Client: The target is a DUF6916 domain-containing protein from a Saprospiraceae bacterium: MNIATFQELVGQEFKVTFSEEHEYMLTLAKVLEGNPIPELELEPYTLEFIGDVDSPVYSQGSFVVNHEKLGDMTLFLIPRQPDKNGIYYDCIVS
The starting design is a 66-residue minibinder: SAEEIAKRLNEVFNYALKGGPEALKEAGEKFAEIAKEISAITDEYMKKILANENKSMFLYLLKIFN

Predicted complex (target, then binder):
Amino acid sequence: MNIATFQELVGQEFKVTFSEEHEYMLTLAKVLEGNPIPELELEPYTLEFIGDVDSPVYSQGSFVVNHEKLGDMTLFLIPRQPDKNGIYYDCIVS
Amino acid sequence: SAEEIAKRLNEVFNYALKGGPEALKEAGEKFAEIAKEISAITDEYMKKILANENKSMFLYLLKIFN
């Protein structure tokens, strides 16, 4: 999927299904370009999602993520240290 | 073997996620060894190692130890 597709959706909410009955809205806060890796033919980029500070922190895993314009996606989300703004998750797309 | 490298990658990834300066230093050293081994293998084995979540784990470690 093209990085520009996600860049157009910065600031929008994505529905993440961490488990049955545990769905949360996360906001796509940033899209960060990575360094190309020519030997693997990859141009990775990072999606930074942020959830409500009052929500639970989930361990890393592959979860179904939905956006009305993109439909369902399976993304591997990696939790990061929370701060006053919320709980962060990184997804590396390549 | 590709399976052994993938297992080591997963172990390093989980160790790095626990955090702390000692864990990150050790994870970085072990990741450098894994990256060197991956660069020396054929495309067939590389595809097996860097499949699905293992690819995400590898790219995450590249990002934080870059």
């Amino acid at each position: 999927m093209n990085i520009a597709t996600f860049q157009e959706l910065v600031g929008q909410e994505f529905k993440v299904t961490f488990s049955e009955e545990h769905e949360y809205m996360l906001t796509l806060a940033k899209v960060l370009e990575g360094n190309p890796i020519p030997e693997l033919e990859l141009e990775p980029y990072t999606l930074e999602f942020i959830g409500d500070v009052d929500s639970p922190v989930y361990s890393q895993g592959s979860f179904v993520v939905n956006h009305e314009k993109l439909g369902d996606m399976t993304l591997f989300l990696i939790p990061r240290q929370p701060d006053k703004n919320g709980i962060y998750y990184d997804c590396i797309v390549s | 073997s590709a399976e052994e490298i993938a297992k080591r990658l997963n172990e390093v990834f989980n160790y790095a996620l626990k955090g702390g300066p000692e864990a990150l230093k050790e994870a970085g050293e072990k990741f450098a060894e894994i990256a060197k081994e991956i660069s020396a293998i054929t495309d067939e084995y590389m595809k097996k190692i860097l499949a699905n979540e293992n690819k995400s784990m590898f790219l995450y470690l590249l990002k934080i130890f870059n």
Where do they meet?

Consultant: On target strands carrying hydrophobic F76, I78 and I92, beside loop residues L40 and L42. Polar Q60, S62, D90 and S94 border this patch, and binder helices 1 and 3 lie against it. All structures and outcomes here are computed, not measured.

Client: What about M46V/K55Q/M57F/Y60V?

Consultant: In helix 3, M46 touches target L40, K55 meets target L42 and S94, M57 rests on target F76, and Y60 covers target I78 and I92. The variant is predicted to weaken binding greatly, with no reliable pose. Valine may be too short to replace tyrosine, though no edit is isolated.

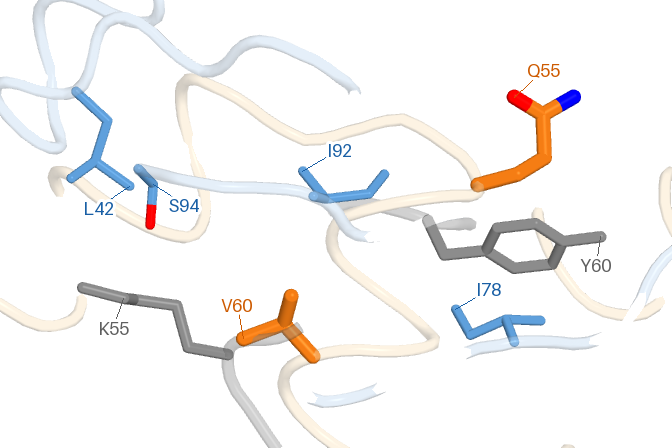
Y60V and K55Q overlaid on the earlier pose near target L42, I78, I92 and S94, with old side chains gray, new ones orange and target residues blue. Throughout, dashed lines are the polar contacts of just the one model drawn; the text goes by what most predictions agree on, which may be fewer bonds.

Client: And S56R/M57L?

Consultant: Both original residues lie against target F76. The modelled interface deteriorates sharply, and the binder's placement becomes uncertain. A long, charged arginine may not fit where a small serine sits.

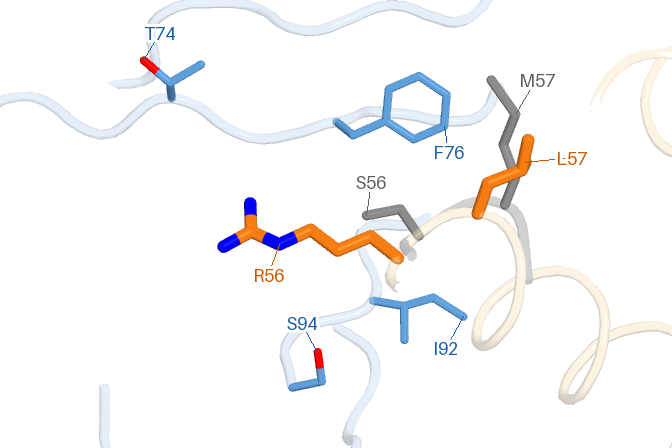
S56R and M57L overlaid on the earlier pose near target F76 and I92.

Client: What does K55R/L59A do?

Consultant: K55 hydrogen-bonds to target S94 and touches target L42, while L59 nestles against target L42 and I92. The pair is predicted to destabilize the complex severely, leaving no dependable pose. Arginine keeps the charge, but alanine probably gives up hydrophobic packing.

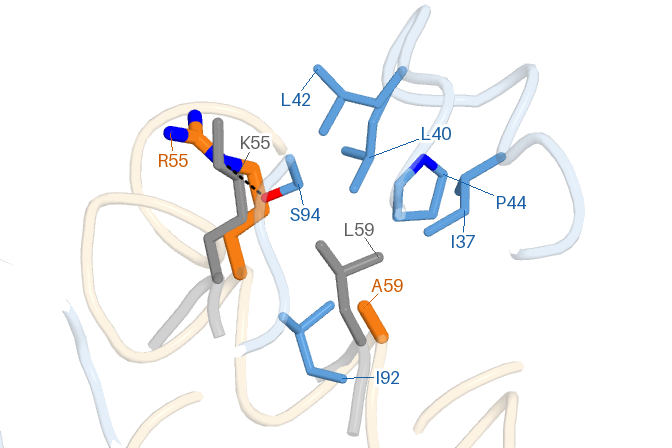
L59A and K55R near target L42, I92 and S94.

Client: How about E53D/S56I/L59F/Y60I?

Consultant: E53 hydrogen-bonds to target S62 and, like S56, touches target F76. L59 and Y60 share target I92. Predicted binding is far weaker, with no settled placement. Most replacements are hydrophobic, so shape and reach may matter as much as greasiness.

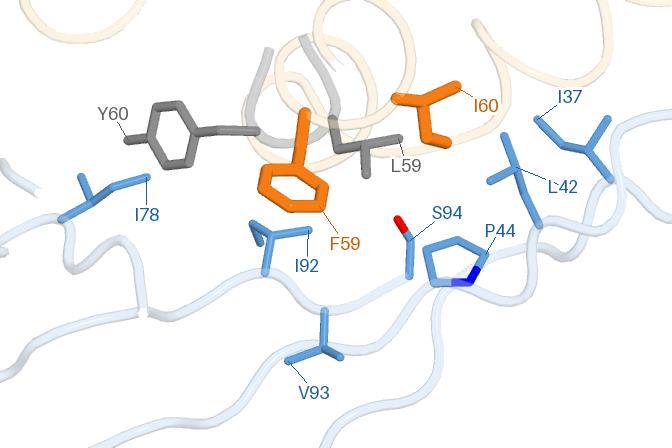
L59F and Y60I near target L42, I78 and I92.

Client: And F13T/N14T, in helix 1?

Consultant: F13 lies across target Q60, F76 and I78, and N14 hydrogen-bonds to that glutamine. The modelled interface deteriorates greatly, and no clear pose emerges. Threonine covers less surface than phenylalanine, and its branching suits helices poorly.

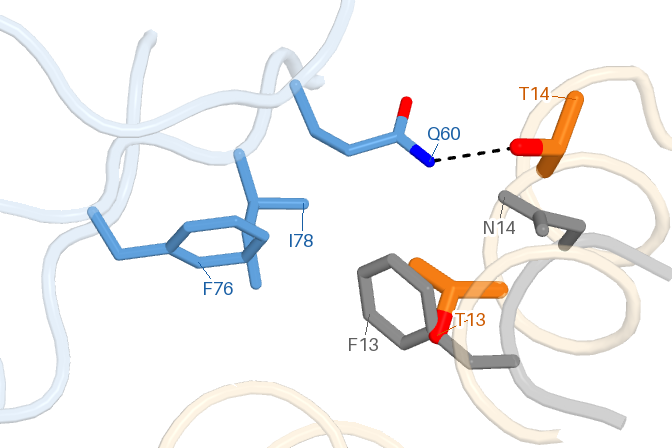
F13T and N14T near target Q60, F76 and I78.

Client: What happens with K55N/F58T?

Consultant: K55 reaches target L42 and S94, and F58 leans on target L40. This is predicted to weaken binding substantially, leaving the docking unresolved. Shorter polar side chains may cover the target's leucines less well.

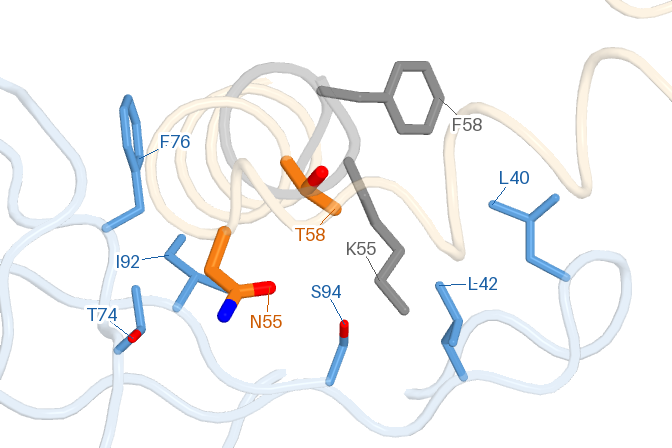
K55N and F58T overlaid on the earlier pose near target L40, L42 and S94.

Client: And L17N/L50V?

Consultant: L17 touches target Q60 and I78, and L50 touches target L40. The variant is predicted to destabilize the complex markedly, with no trustworthy pose. Both replacements favor helices less than leucine, so the cost could lie in the binder's fold. The starting design remains the best design so far.

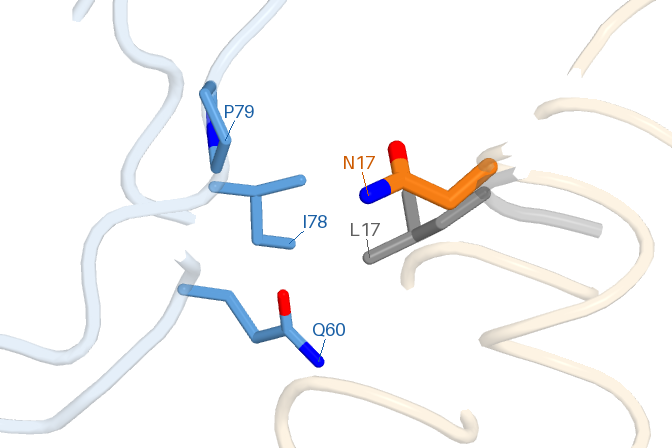
L17N near target Q60, I78 and P79.

Client: What about N54A/F65S?

Consultant: Neither helix 3 residue has a steady target contact. The modelled interface improves greatly, making this the best design so far. The new side chains also stay clear of the target, but binder N10 gains a hydrogen bond to target Q60, I49 meets target T74, and Y60 reaches target D90. Meanwhile F13 leaves target F76, and L17 loses its contacts. Alanine may steady the helix, though either edit could be responsible.

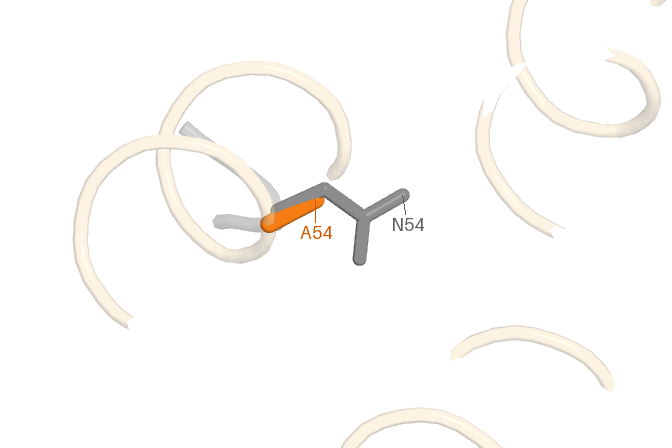
N54A, with no target residue close enough to draw.

Client: On that background, what does Y15S/G19K/E22Q/A35G do?

Consultant: These positions in helices 1 and 2 have no lasting target contact. The variant is predicted to strengthen binding and becomes the best design so far, retaining N54A/F65S. The edited residues still make no steady contact, although binder Y45 gains a hydrogen bond to target T74. The effect is presumably indirect.

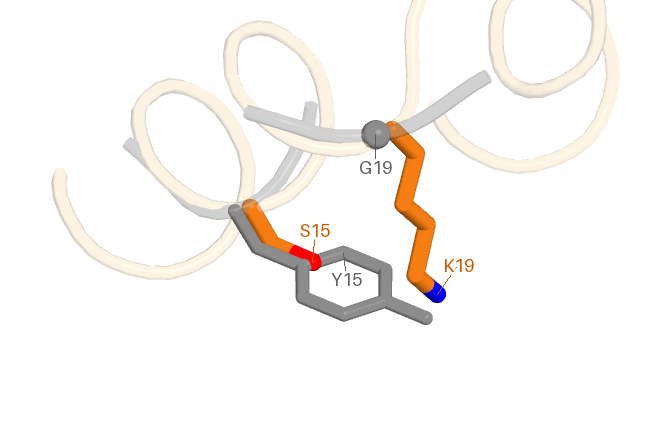
Y15S and G19K, with no target residue close enough to draw.

Client: And N52Y/M57F/L59N/L62I?

Consultant: N52 grazes target F76, M57 rests on it, L59 meets target L42 and I92, and L62 brushes target I37. Predicted binding weakens drastically, with no credible pose. Polar asparagine probably suits L59's hydrophobic neighbors poorly, and added aromatic rings may crowd target F76.

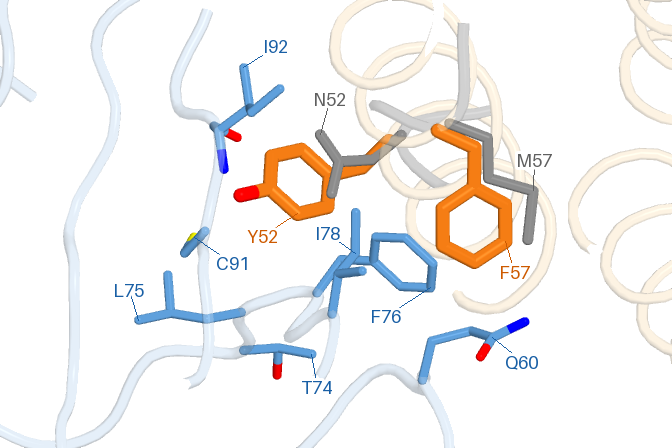
N52Y and M57F overlaid on the earlier pose near target T74, F76 and I78.

Client: How does F13I/N14P/L59M/Y60R fare?

Consultant: F13 and N14 engage target Q60, F13 and Y60 share target I78, and L59 and Y60 share target I92. The modelled interface deteriorates severely, and the placement is unclear. Proline may disrupt helix 1, while arginine brings charge onto a largely hydrophobic patch.

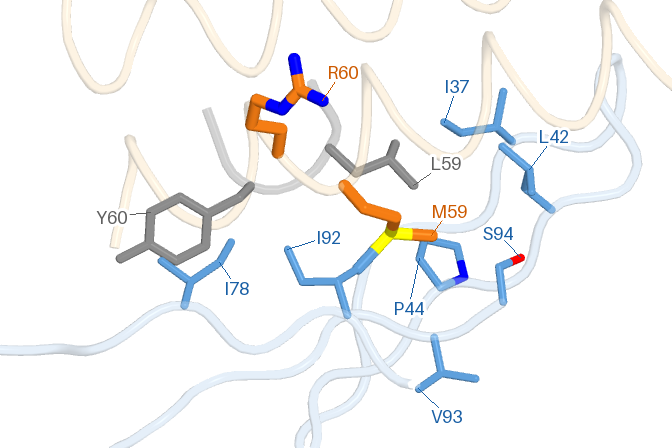
L59M and Y60R near target L42, I78 and I92.

Client: And N14K/E53V/Y60R/K63Y?

Consultant: N14 hydrogen-bonds to target Q60 and E53 to target S62. Y60 covers target I78, D90 and I92, while K63 bonds to target T46 and forms a salt bridge with target D90. The set is predicted to destabilize the complex greatly, with no reliable docking. Y60R recurs, which suggests the ring matters, but the lost polar partners could also contribute.

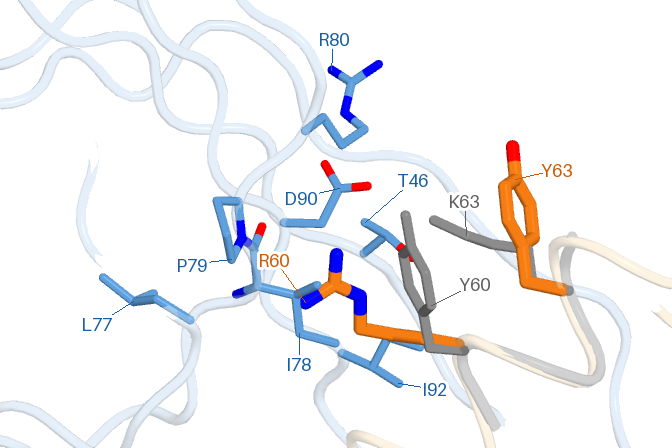
Y60R and K63Y overlaid on the earlier pose near target T46, I78, D90 and I92.

Client: What about E53Q/K55A/L59K/K63I?

Consultant: E53, K55 and K63 bond to target S62, S94 and D90 respectively, and L59 lies against target L42 and I92. The variant is predicted to weaken binding, and the pose shifts. Q53 touches target G61 and F76 and bonds to target S62 through backbone atoms. A55 has no steady contact, K59 only skims target S94, and I63 meets target I37 and P44. Binder F13 trades target I78 for F76. The new contacts apparently fail to repay those lost, including the leucine's packing.

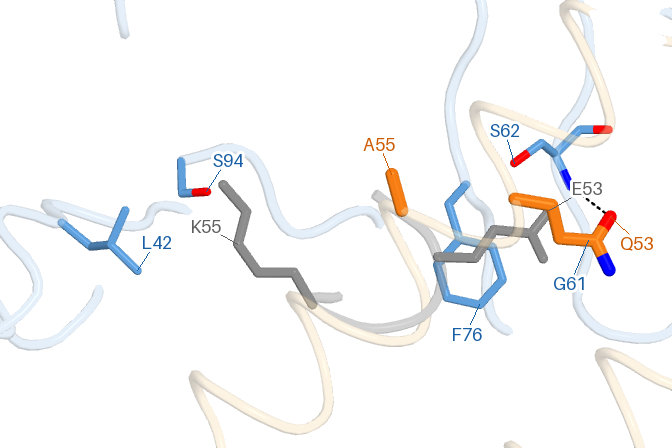
E53Q and K55A near target G61, S62, F76 and S94.

Client: What does Q22E/G35A/A54G/S65F do?

Consultant: None of these residues steadily touches the target, and all but A54G restore starting residues. The modelled interface deteriorates sharply. The replacements make no steady contacts either, and binder Y45 loses its bond to target T74. Glycine may loosen helix 3, or restoring F65 may undo an earlier gain; the contacts cannot decide.

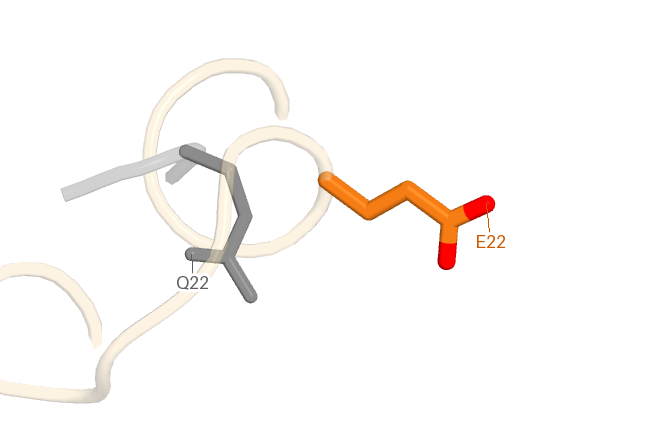
Q22E, with the old binder overlaid on the new pose and no target residue close enough to draw.

Client: And K7R/Q22E/T42S/M46E?

Consultant: These binder positions now lack steady target contacts, M46 included. Predicted binding is essentially unchanged, so the edits are not kept. No contacts appear, and the tolerance of Q22E suggests it is not the main cause of the previous loss.

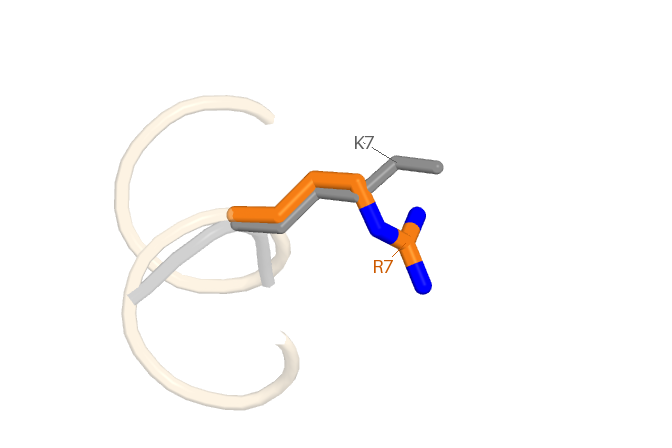
K7R, with no target residue close enough to draw.

Client: How about N10Y/F13L?

Consultant: N10 hydrogen-bonds to target Q60, and F13 lies on target Q60 and I78. The pair is predicted to weaken binding considerably, with no convincing pose. Tyrosine may be too bulky beside the glutamine, or leucine may cover less than the ring it replaces.

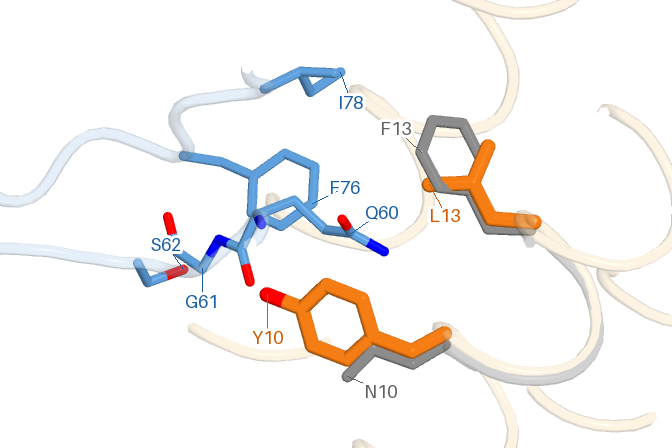
F13L and N10Y overlaid on the earlier pose near target Q60, F76 and I78.

Client: And Y45I/K63L?

Consultant: Y45 hydrogen-bonds to target T74, and K63 pairs with target T46 and D90. The modelled interface holds about level, and the best design so far stays. I45 has no steady contact, and L63 merely brushes target T46. These polar links seem dispensable, perhaps because water competes for them.

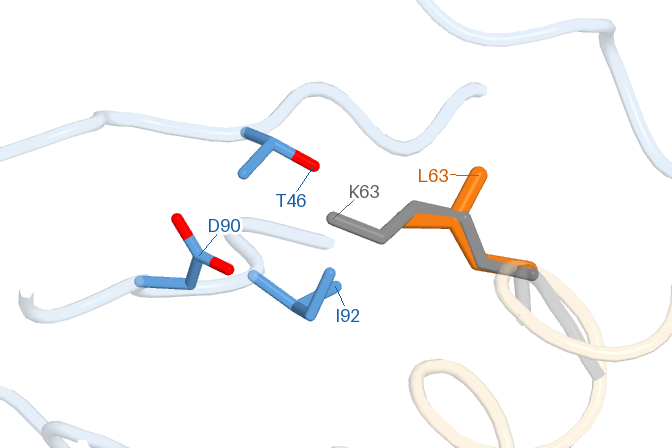
K63L near target T46, D90 and I92.

Client: What happens with N10E/F13E?

Consultant: Both original residues engage target Q60, and F13 also covers target I78. The variant is predicted to destabilize the complex heavily, leaving the pose undetermined. Glutamate is probably a poor substitute for a ring against isoleucine.

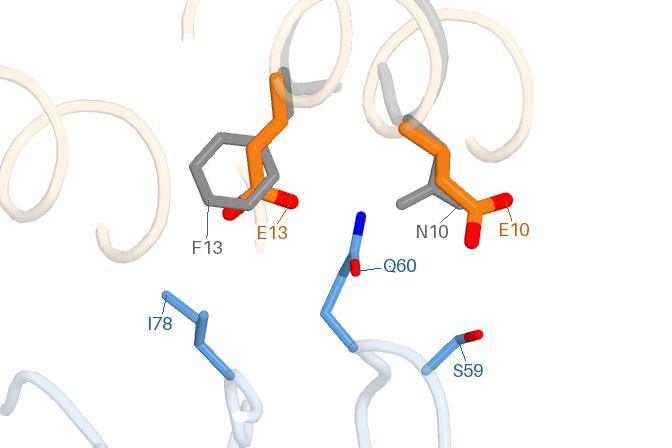
F13E and N10E near target S59, Q60 and I78.

Client: Which design is best overall?

Consultant: The one combining N54A/F65S with Y15S/G19K/E22Q/A35G: SAEEIAKRLNEVFNSALKKGPQALKEAGEKFAEIGKEISAITDEYMKKILANEAKSMFLYLLKISN
It has a confidently modelled interface and is predicted to bind far more strongly than the start, although no edited residue steadily touches the target.

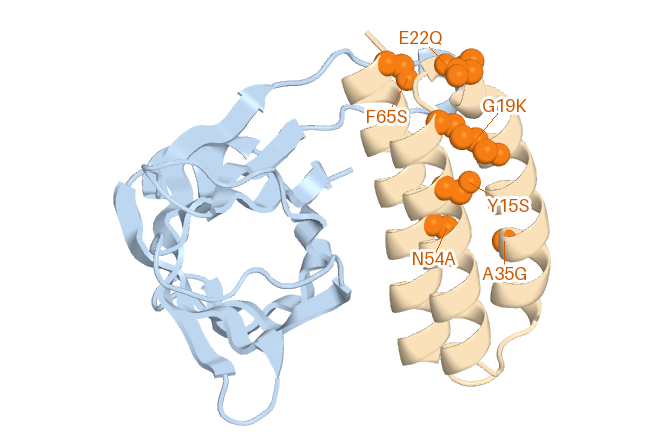
The final complex, with the target pale blue, the binder pale orange and side chains differing from the start as orange spheres.

Client: So what does this target want from a binder?

Consultant: The predictions favor hydrophobic cover for its strands: aromatic F13 and Y60 over target I78, L59 against target L42 and I92, and small S56 with flexible M57 beside target F76. Around these, they favor polar N10 and N14 for target Q60, E53 for target S62 and K55 for target S94. The polar links from binder Y45 and K63 appear optional.

Behind the interface, they favor keeping A54 and S65 together. They disfavor shrinking or charging binder positions 13, 59 and 60, adding bulk at 56, and placing proline or glycine within the contacting stretches of helix. Because every variant combines edits, each single-position preference remains an inference.